Designing a nanobody against an HI0074 family protein

The target is the substrate-binding subunit of an HI0074 family nucleotidyltransferase from Sphaerochaeta. The site lies on its helices, where small hydrophobic side chains sit among charged and polar ones.

Target sequence: MSRDIPWVNHLSHYALALSQLADAVVLAKQRSLSALEQQGMIHSFENTHELSWKLLRNYLKDQDIQKLYGPKDAVHAALAVGLIQEGKPWMDMIRDCGLIYDLEFTDEIVTRITGSYIHNFQKLLETFDGFRVK

Starting nanobody: QVQLVESGGGLVQAGGSLRLSCAASGSNIKYYIVGWYRQAPGKQRELVAAILGGSYRSYADSVKGRFTLSRDNAKNTVYLQMNSLKPEDTAVYYCNVANGKDYWGQGTQVTVSS

Folding the sequences together gives this model.
Amino acid sequence: MSRDIPWVNHLSHYALALSQLADAVVLAKQRSLSALEQQGMIHSFENTHELSWKLLRNYLKDQDIQKLYGPKDAVHAALAVGLIQEGKPWMDMIRDCGLIYDLEFTDEIVTRITGSYIHNFQKLLETFDGFRVK
Amino acid sequence: QVQLVESGGGLVQAGGSLRLSCAASGSNIKYYIVGWYRQAPGKQRELVAAILGGSYRSYADSVKGRFTLSRDNAKNTVYLQMNSLKPEDTAVYYCNVANGKDYWGQGTQVTVSS
């Protein structure tokens, strides 16, 4: 059943996290975010990113690709098999996740989330949803 | 290549209604943020309403309670129902879909006369 496919539950959790991040992105397109709202977006970004690489890892393990210990490994393998088309935005996300507690980078990270990263997450959802529908 | 075709604009008296449509091709819009923006002469383009995924819809304060956003995934189309129109709603209305980059339609003119 669907519960026996290892990555399908990860896809569901990813989709929920992405919808929450996208709510924050839509708000940012309407007006400037307060400092609290920016932090909410950034933590939603971190959560969505974590779920994205775990989704990649679980799918790739189901395809017999081993030794995926962290997000960099997952990105490299996903790029090699064509699950993602560009590595740079995904590597930039890893860097930005390491900077989320440094307030001097908040505006830059918010800008990259709204202008770039949201598109990468949405494309990944479309890709995996297509696999599930067969 | 993503293509967006807006329709439904026109001239209407204040208090009237219009329904805008945005038909998309080249992208399955259910996965992406789809927005209606508007631009009045001499003003910056502003977000009017946006829809994402399931039931979340966001509206600019100036249109809340008057405009309703809906989506038909089978037709790959987003609608903006505009009620109780005011002269300040006069603008070119643009559909936007983000799929790797921002895609825009050519716009549809809405003119609300007093």

Numbering runs sequentially along each chain and follows no antibody scheme. All structures and binding effects here are computed estimates that only experiments could confirm.

In the starting model, the binder's CDR1 meets an acidic patch. K30 forms a salt bridge with target D129, while Y31 and Y32 lie across target Q122, L125, E126 and D129, hydrogen bonding to the acids. Binder I33, with A50, L52 and Y56 of CDR2, covers target A22, D23, V25 and V26. Framework L47 leans on target K29 and Q30, and the latter also hydrogen bonds to binder S58 and Y59. Every swap is made in the binder, and each step is compared with the best design so far.

The first step, I33S+Y56T, ranks worse. I33 had rested on target A22, V25 and V26, and Y56 on target D23 and V26. The variant cannot be placed reliably on the target. Smaller polar side chains probably cover this largely hydrophobic patch poorly, though the effects of the swaps cannot be separated.

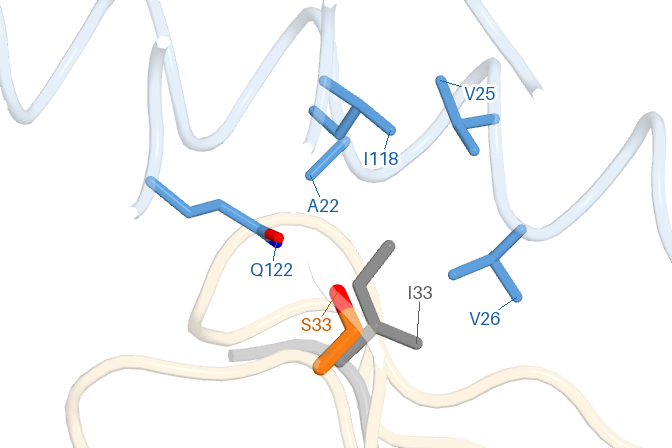
I33S is overlaid on the earlier pose near target A22, V25 and V26, with the old side chain gray, the new one orange and target residues blue. Only one of the repeated predictions is pictured each time, with dashes for its possible hydrogen bonds; the text goes by what most predictions agree on, which may be fewer bonds.

With G100N in CDR3, predicted binding is reduced. The glycine only grazed target H119, and the asparagine variant has no dependable modelled position, so the contacts offer no explanation.

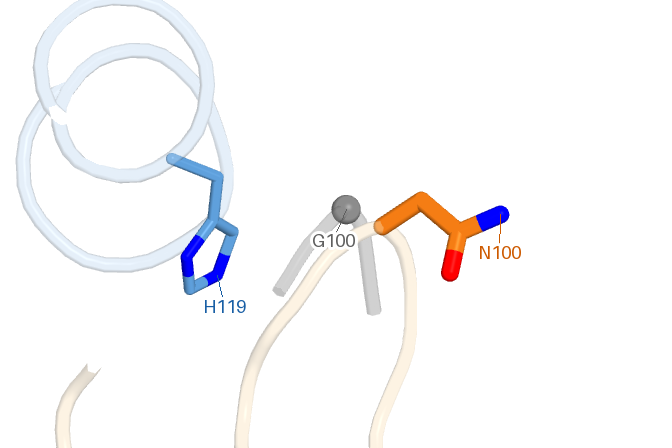
G100N is shown beside target H119.

Next, Y56L+D102S underperforms in silico. D102 in CDR3 had no lasting contact, whereas Y56 lay against target D23 and V26. Leucine is hydrophobic but lacks tyrosine's flat ring and hydroxyl. That loss may matter, but the new pose is uncertain and neither swap is tested alone.

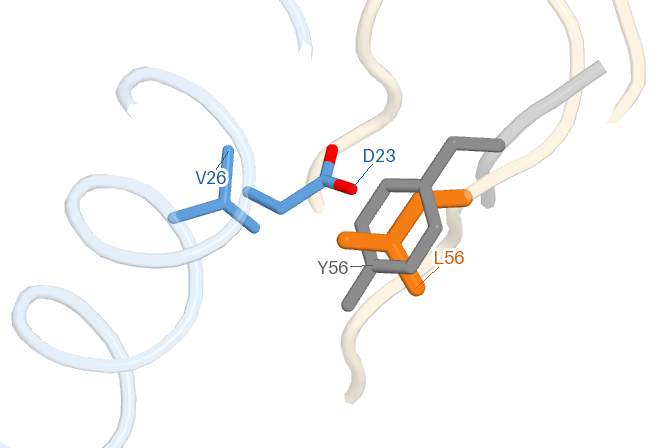
Y56L appears with target D23 and V26.

G54D, in CDR2, ranks far better and is carried forward. Neither glycine nor aspartate holds a contact with the target here, and the changes appear elsewhere. Binder Y56 gains a hydrogen bond to target D23, and backbone hydrogen bonds now join binder I33 to target Q122 and binder A98 to target H119. The K30 salt bridge is lost, as is I33's contact with target V25. Aspartate is less flexible than glycine, so it may act indirectly, by changing how the loop and the whole binder settle.

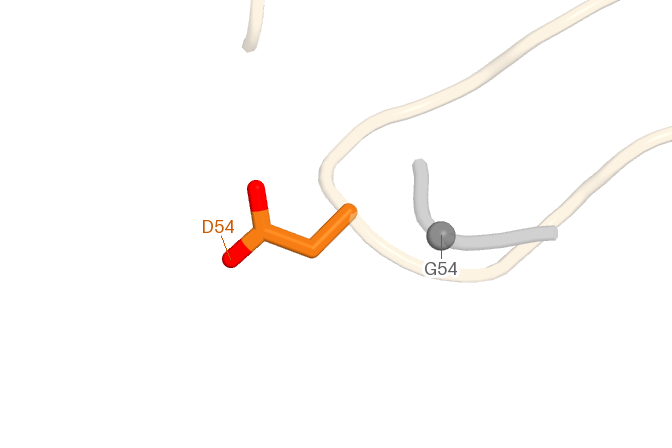
G54D is shown with no target residue near enough to draw.

N99T leaves predicted binding essentially unchanged and is not kept. Either small polar side chain at this CDR3 position merely brushes target H119. The backbone bond between binder I33 and target Q122 disappears without evident cost.

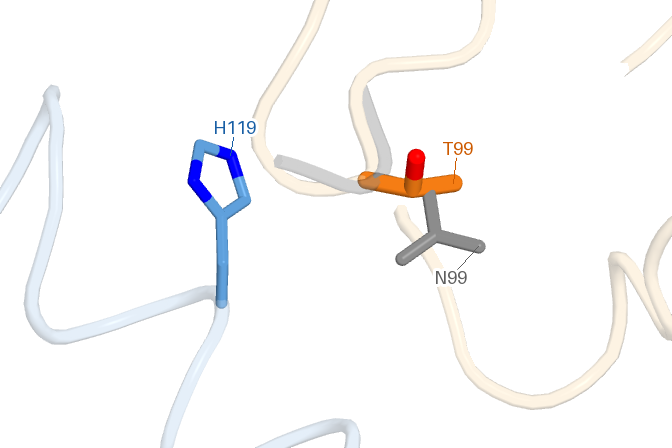
N99T is drawn next to target H119.

Computed binding goes down with Y56N. Asparagine still hydrogen bonds to target D23 but gives up the ring's packing against target D23 and V26. The backbone bonds to target Q122 and H119 also go, although some starting contacts return. A hydrogen bond alone seems insufficient at position 56, where a broad side chain can also cover the target's valine.

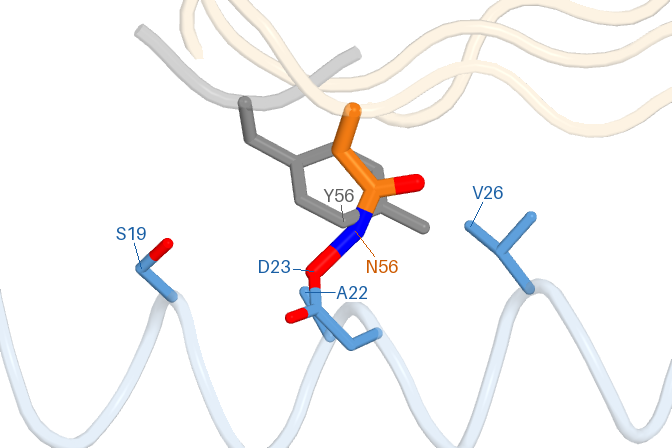
Y56N is shown among target S19, A22, D23 and V26.

The CDR3 pair A98D+G100I is expected to enhance affinity, and both swaps are kept. Alanine offered only a backbone bond to target H119. D98 packs against target K29 and forms a salt bridge with it, hydrogen bonds to target H119 and makes a backbone bond to target Q122. I100, like the glycine, only skims target H119, and binder K30 regains its salt bridge. A carboxylate between lysine and histidine is a plausible source of the gain, but this step does not isolate it.

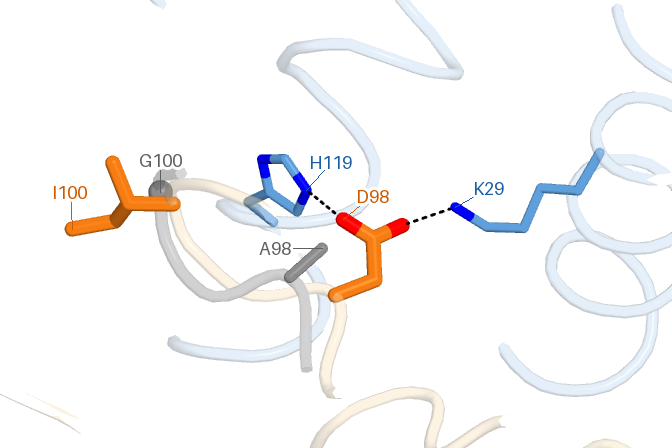
A98D+G100I is shown with target K29 and H119.

After R57A, in CDR2, predicted binding is sharply reduced. Neither side chain has a stable target contact, yet binder Y56 loses both its hydrogen bond and its packing with target D23, and binder I33 loses its backbone bond. Binder L52 does gain contact with target A22. The arginine may support the loop shape that presents its neighbor to the target.

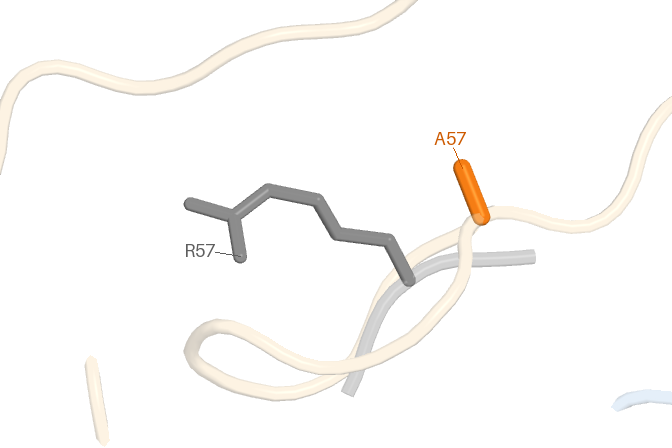
R57A is shown with no target residue within drawing range.

Y56K+N99Y ranks far worse. Lysine might seem a natural partner for target D23, but K56 makes no persistent contact, and the tyrosine's hold on target D23 and V26 is gone. Y99 keeps the backbone bond that N99 now makes with target H119, while binder I33 lets go of target A22 and Q122. The missing ring at 56 is the likelier cause, though added bulk at 99 could contribute.

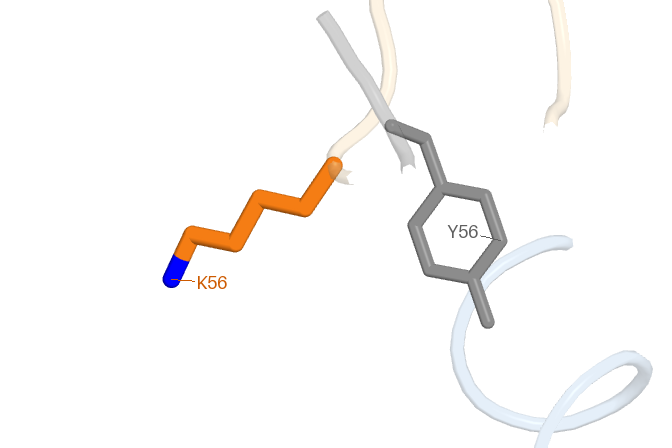
Y56K is shown with the old binder overlaid on the new pose and no target residue close enough to draw.

Computed binding goes up with N99T+D102Q, which becomes the best design so far. T99 trades the backbone bond to target H119 for a light touch, and position 102 shifts from grazing target K29 to grazing target H119. Elsewhere, binder Y32 gains packing against target E126, and binder L47 against target K29. Since N99T alone was neutral in an earlier design, D102Q or the combination may be responsible, but their own faint contacts do not explain the gain.

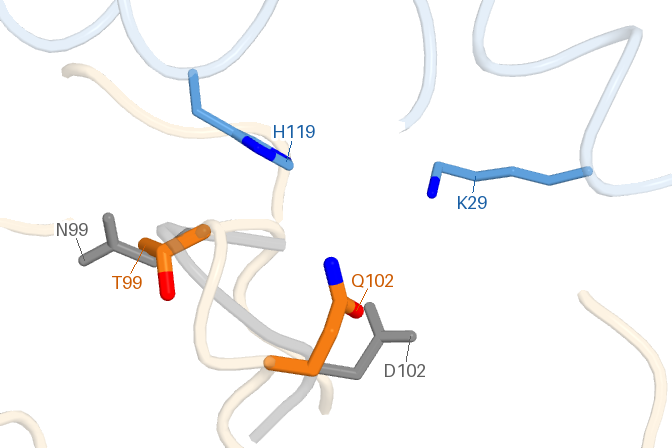
N99T+D102Q appears alongside target K29 and H119.

Y56F+I100G underperforms by a wide margin in silico. Phenylalanine keeps the packing against target D23 and V26 but has no hydroxyl to bond with the aspartate. I100, which by now rests against target H119, gives way to a glycine that hardly reaches it. Binder I33 also loses target A22 and Q122. Both swaps remove an interaction, and the cost may be shared.

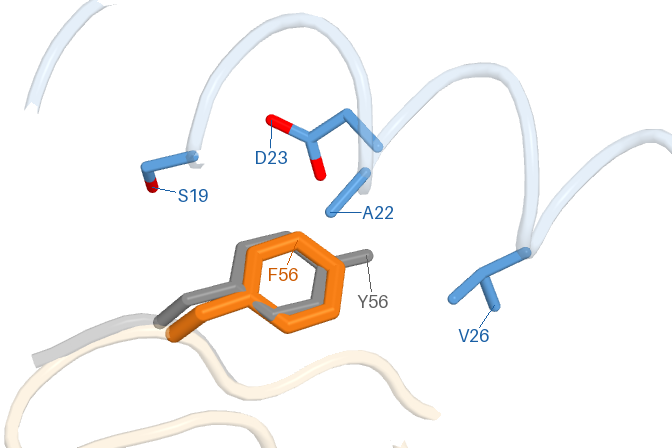
Y56F is drawn with target S19, A22, D23 and V26.

With L52S+Y56F, predicted binding is about unchanged, and the best design so far stays. F56 again packs without a hydrogen bond. However, where L52 only brushed target L18, S19 and A22, S52 sits against the alanine and hydrogen bonds to target D23. The serine hydroxyl may stand in for the one tyrosine supplied, suggesting that this target aspartate can take its partner from either position.

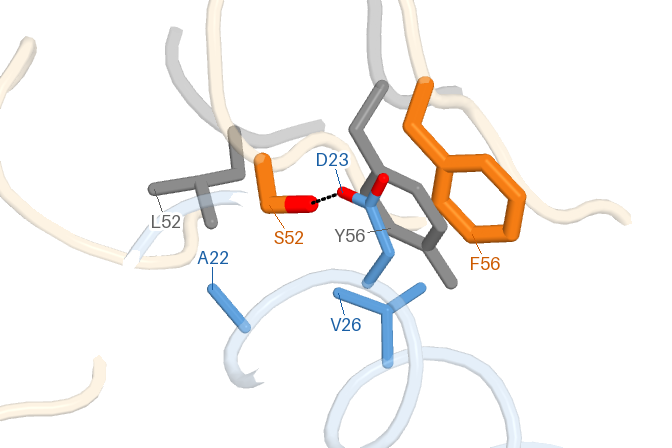
L52S+Y56F is shown near target A22, D23 and V26, with the old binder overlaid on the new pose.

R57A+I100G is expected to reduce affinity greatly. Position 57 still makes no regular contact, and again the bonds from binder Y56 to target D23 and from binder I33 to target Q122 vanish. Glycine also gives up the packing against target H119. R57A was very costly by itself, so this step says little about the separate worth of I100.

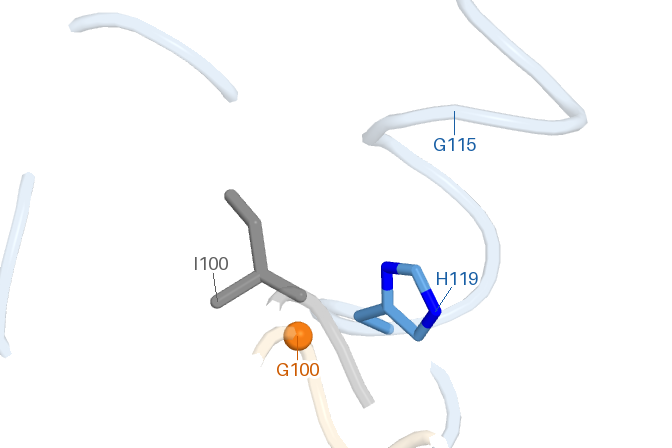
I100G is shown beside target G115 and H119.

Computed binding drops steeply with S58D+T99R. S58 in CDR2 had lightly touched target V26, and T99 target H119. Now D58 lies close to target D23, and R99 close to target K123, while binder L47 loses target K29. Each swap brings like charges together, so repulsion at either position is a reasonable explanation.

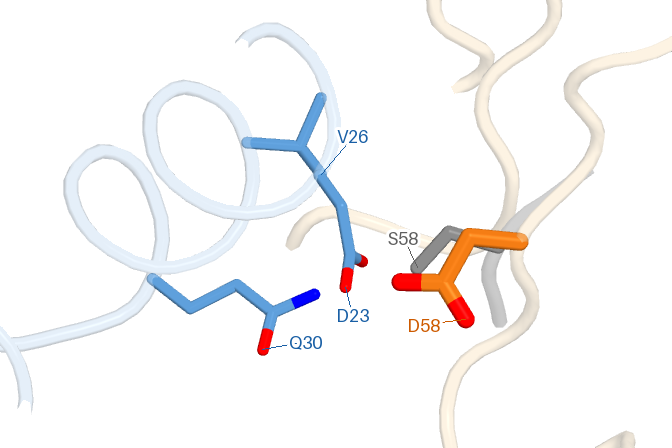
S58D appears with target D23, V26 and Q30.

D98N+T99D ranks worse. Asparagine has nearly the shape of aspartate but no charge. N98 keeps the backbone bond to target Q122 while losing the salt bridge and packing with target K29 and the hydrogen bond to target H119. D99 gains a backbone bond to that histidine. The result fits a need for negative charge specifically at 98, although an effect of D99 cannot be excluded.

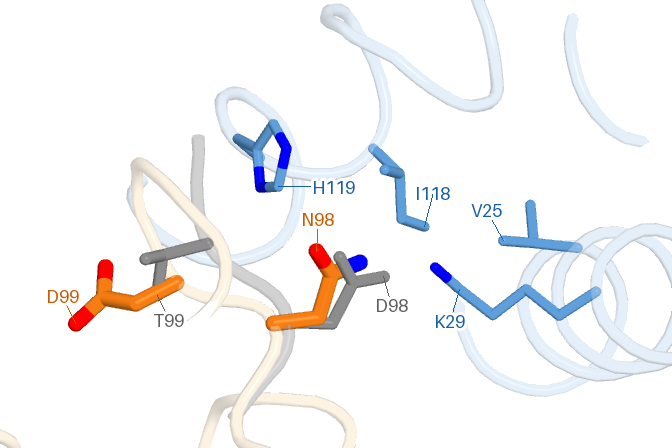
D98N+T99D is shown among target V25, K29, I118 and H119.

For Y31N+L52S, predicted binding is greatly reduced. N31 retains contact with target L125 and the hydrogen bond to target D129, and adds a backbone bond to target Q122, but the ring's packing against target E126 and D129 is lost. S52 again bonds to target D23, while binder Y56 stops doing so. Because L52S was tolerated alongside F56, suspicion falls on the lost ring at 31, though S52 may also compete with Y56.

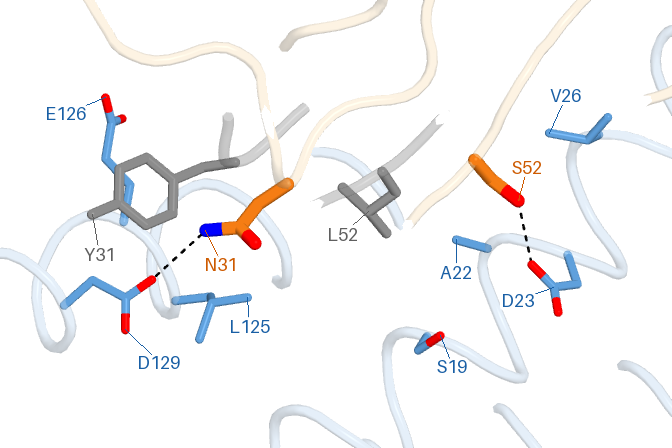
Y31N+L52S is shown with target A22, D23, L125, E126 and D129.

The best design overall carries G54D+A98D+N99T+G100I+D102Q. It ranks far better than the start, and its interface is predicted with confidence.

Final nanobody: QVQLVESGGGLVQAGGSLRLSCAASGSNIKYYIVGWYRQAPGKQRELVAAILGDSYRSYADSVKGRFTLSRDNAKNTVYLQMNSLKPEDTAVYYCNVDTIKQYWGQGTQVTVSS

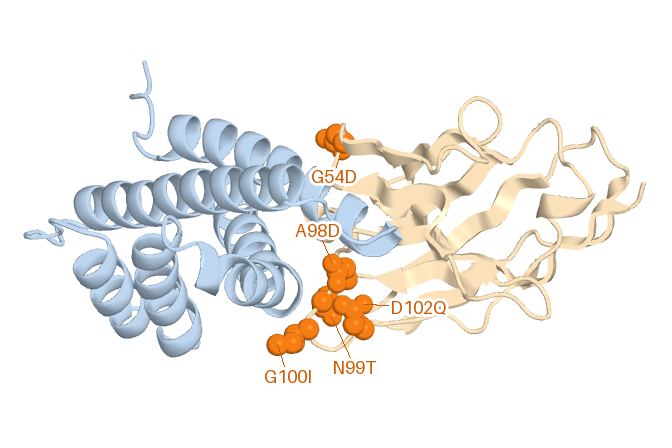
The final complex has the target in pale blue and the binder in pale orange, with side chains that differ from the start as orange spheres.

Against this target, the predictions favor aromatic rings that both pack and hydrogen bond: binder Y31 on target L125, E126 and D129, binder Y32 on target Q122 and E126, and binder Y56 on target D23 and V26. Phenylalanine at 56 is tolerated when accompanied by serine at 52. Nonpolar binder I33 and A50 cover the patch around target A22 and V26, and binder L47 lies along target K29 and Q30. In CDR3, the models favor an acid at 98, reaching target K29 and H119, together with a hydrophobic side chain at 100 against that histidine. Uncharged polar residues appear to suit 99 and 102.

The predictions also favor binder D54 and R57, although neither holds a target contact, so a residue off the interface is not necessarily free to change. They disfavor designs that lose the ring at 31 or 56, shrink 33 or 100, neutralize 98, or place like charges near target D23 and K123, with the caution that much of this evidence comes from paired swaps.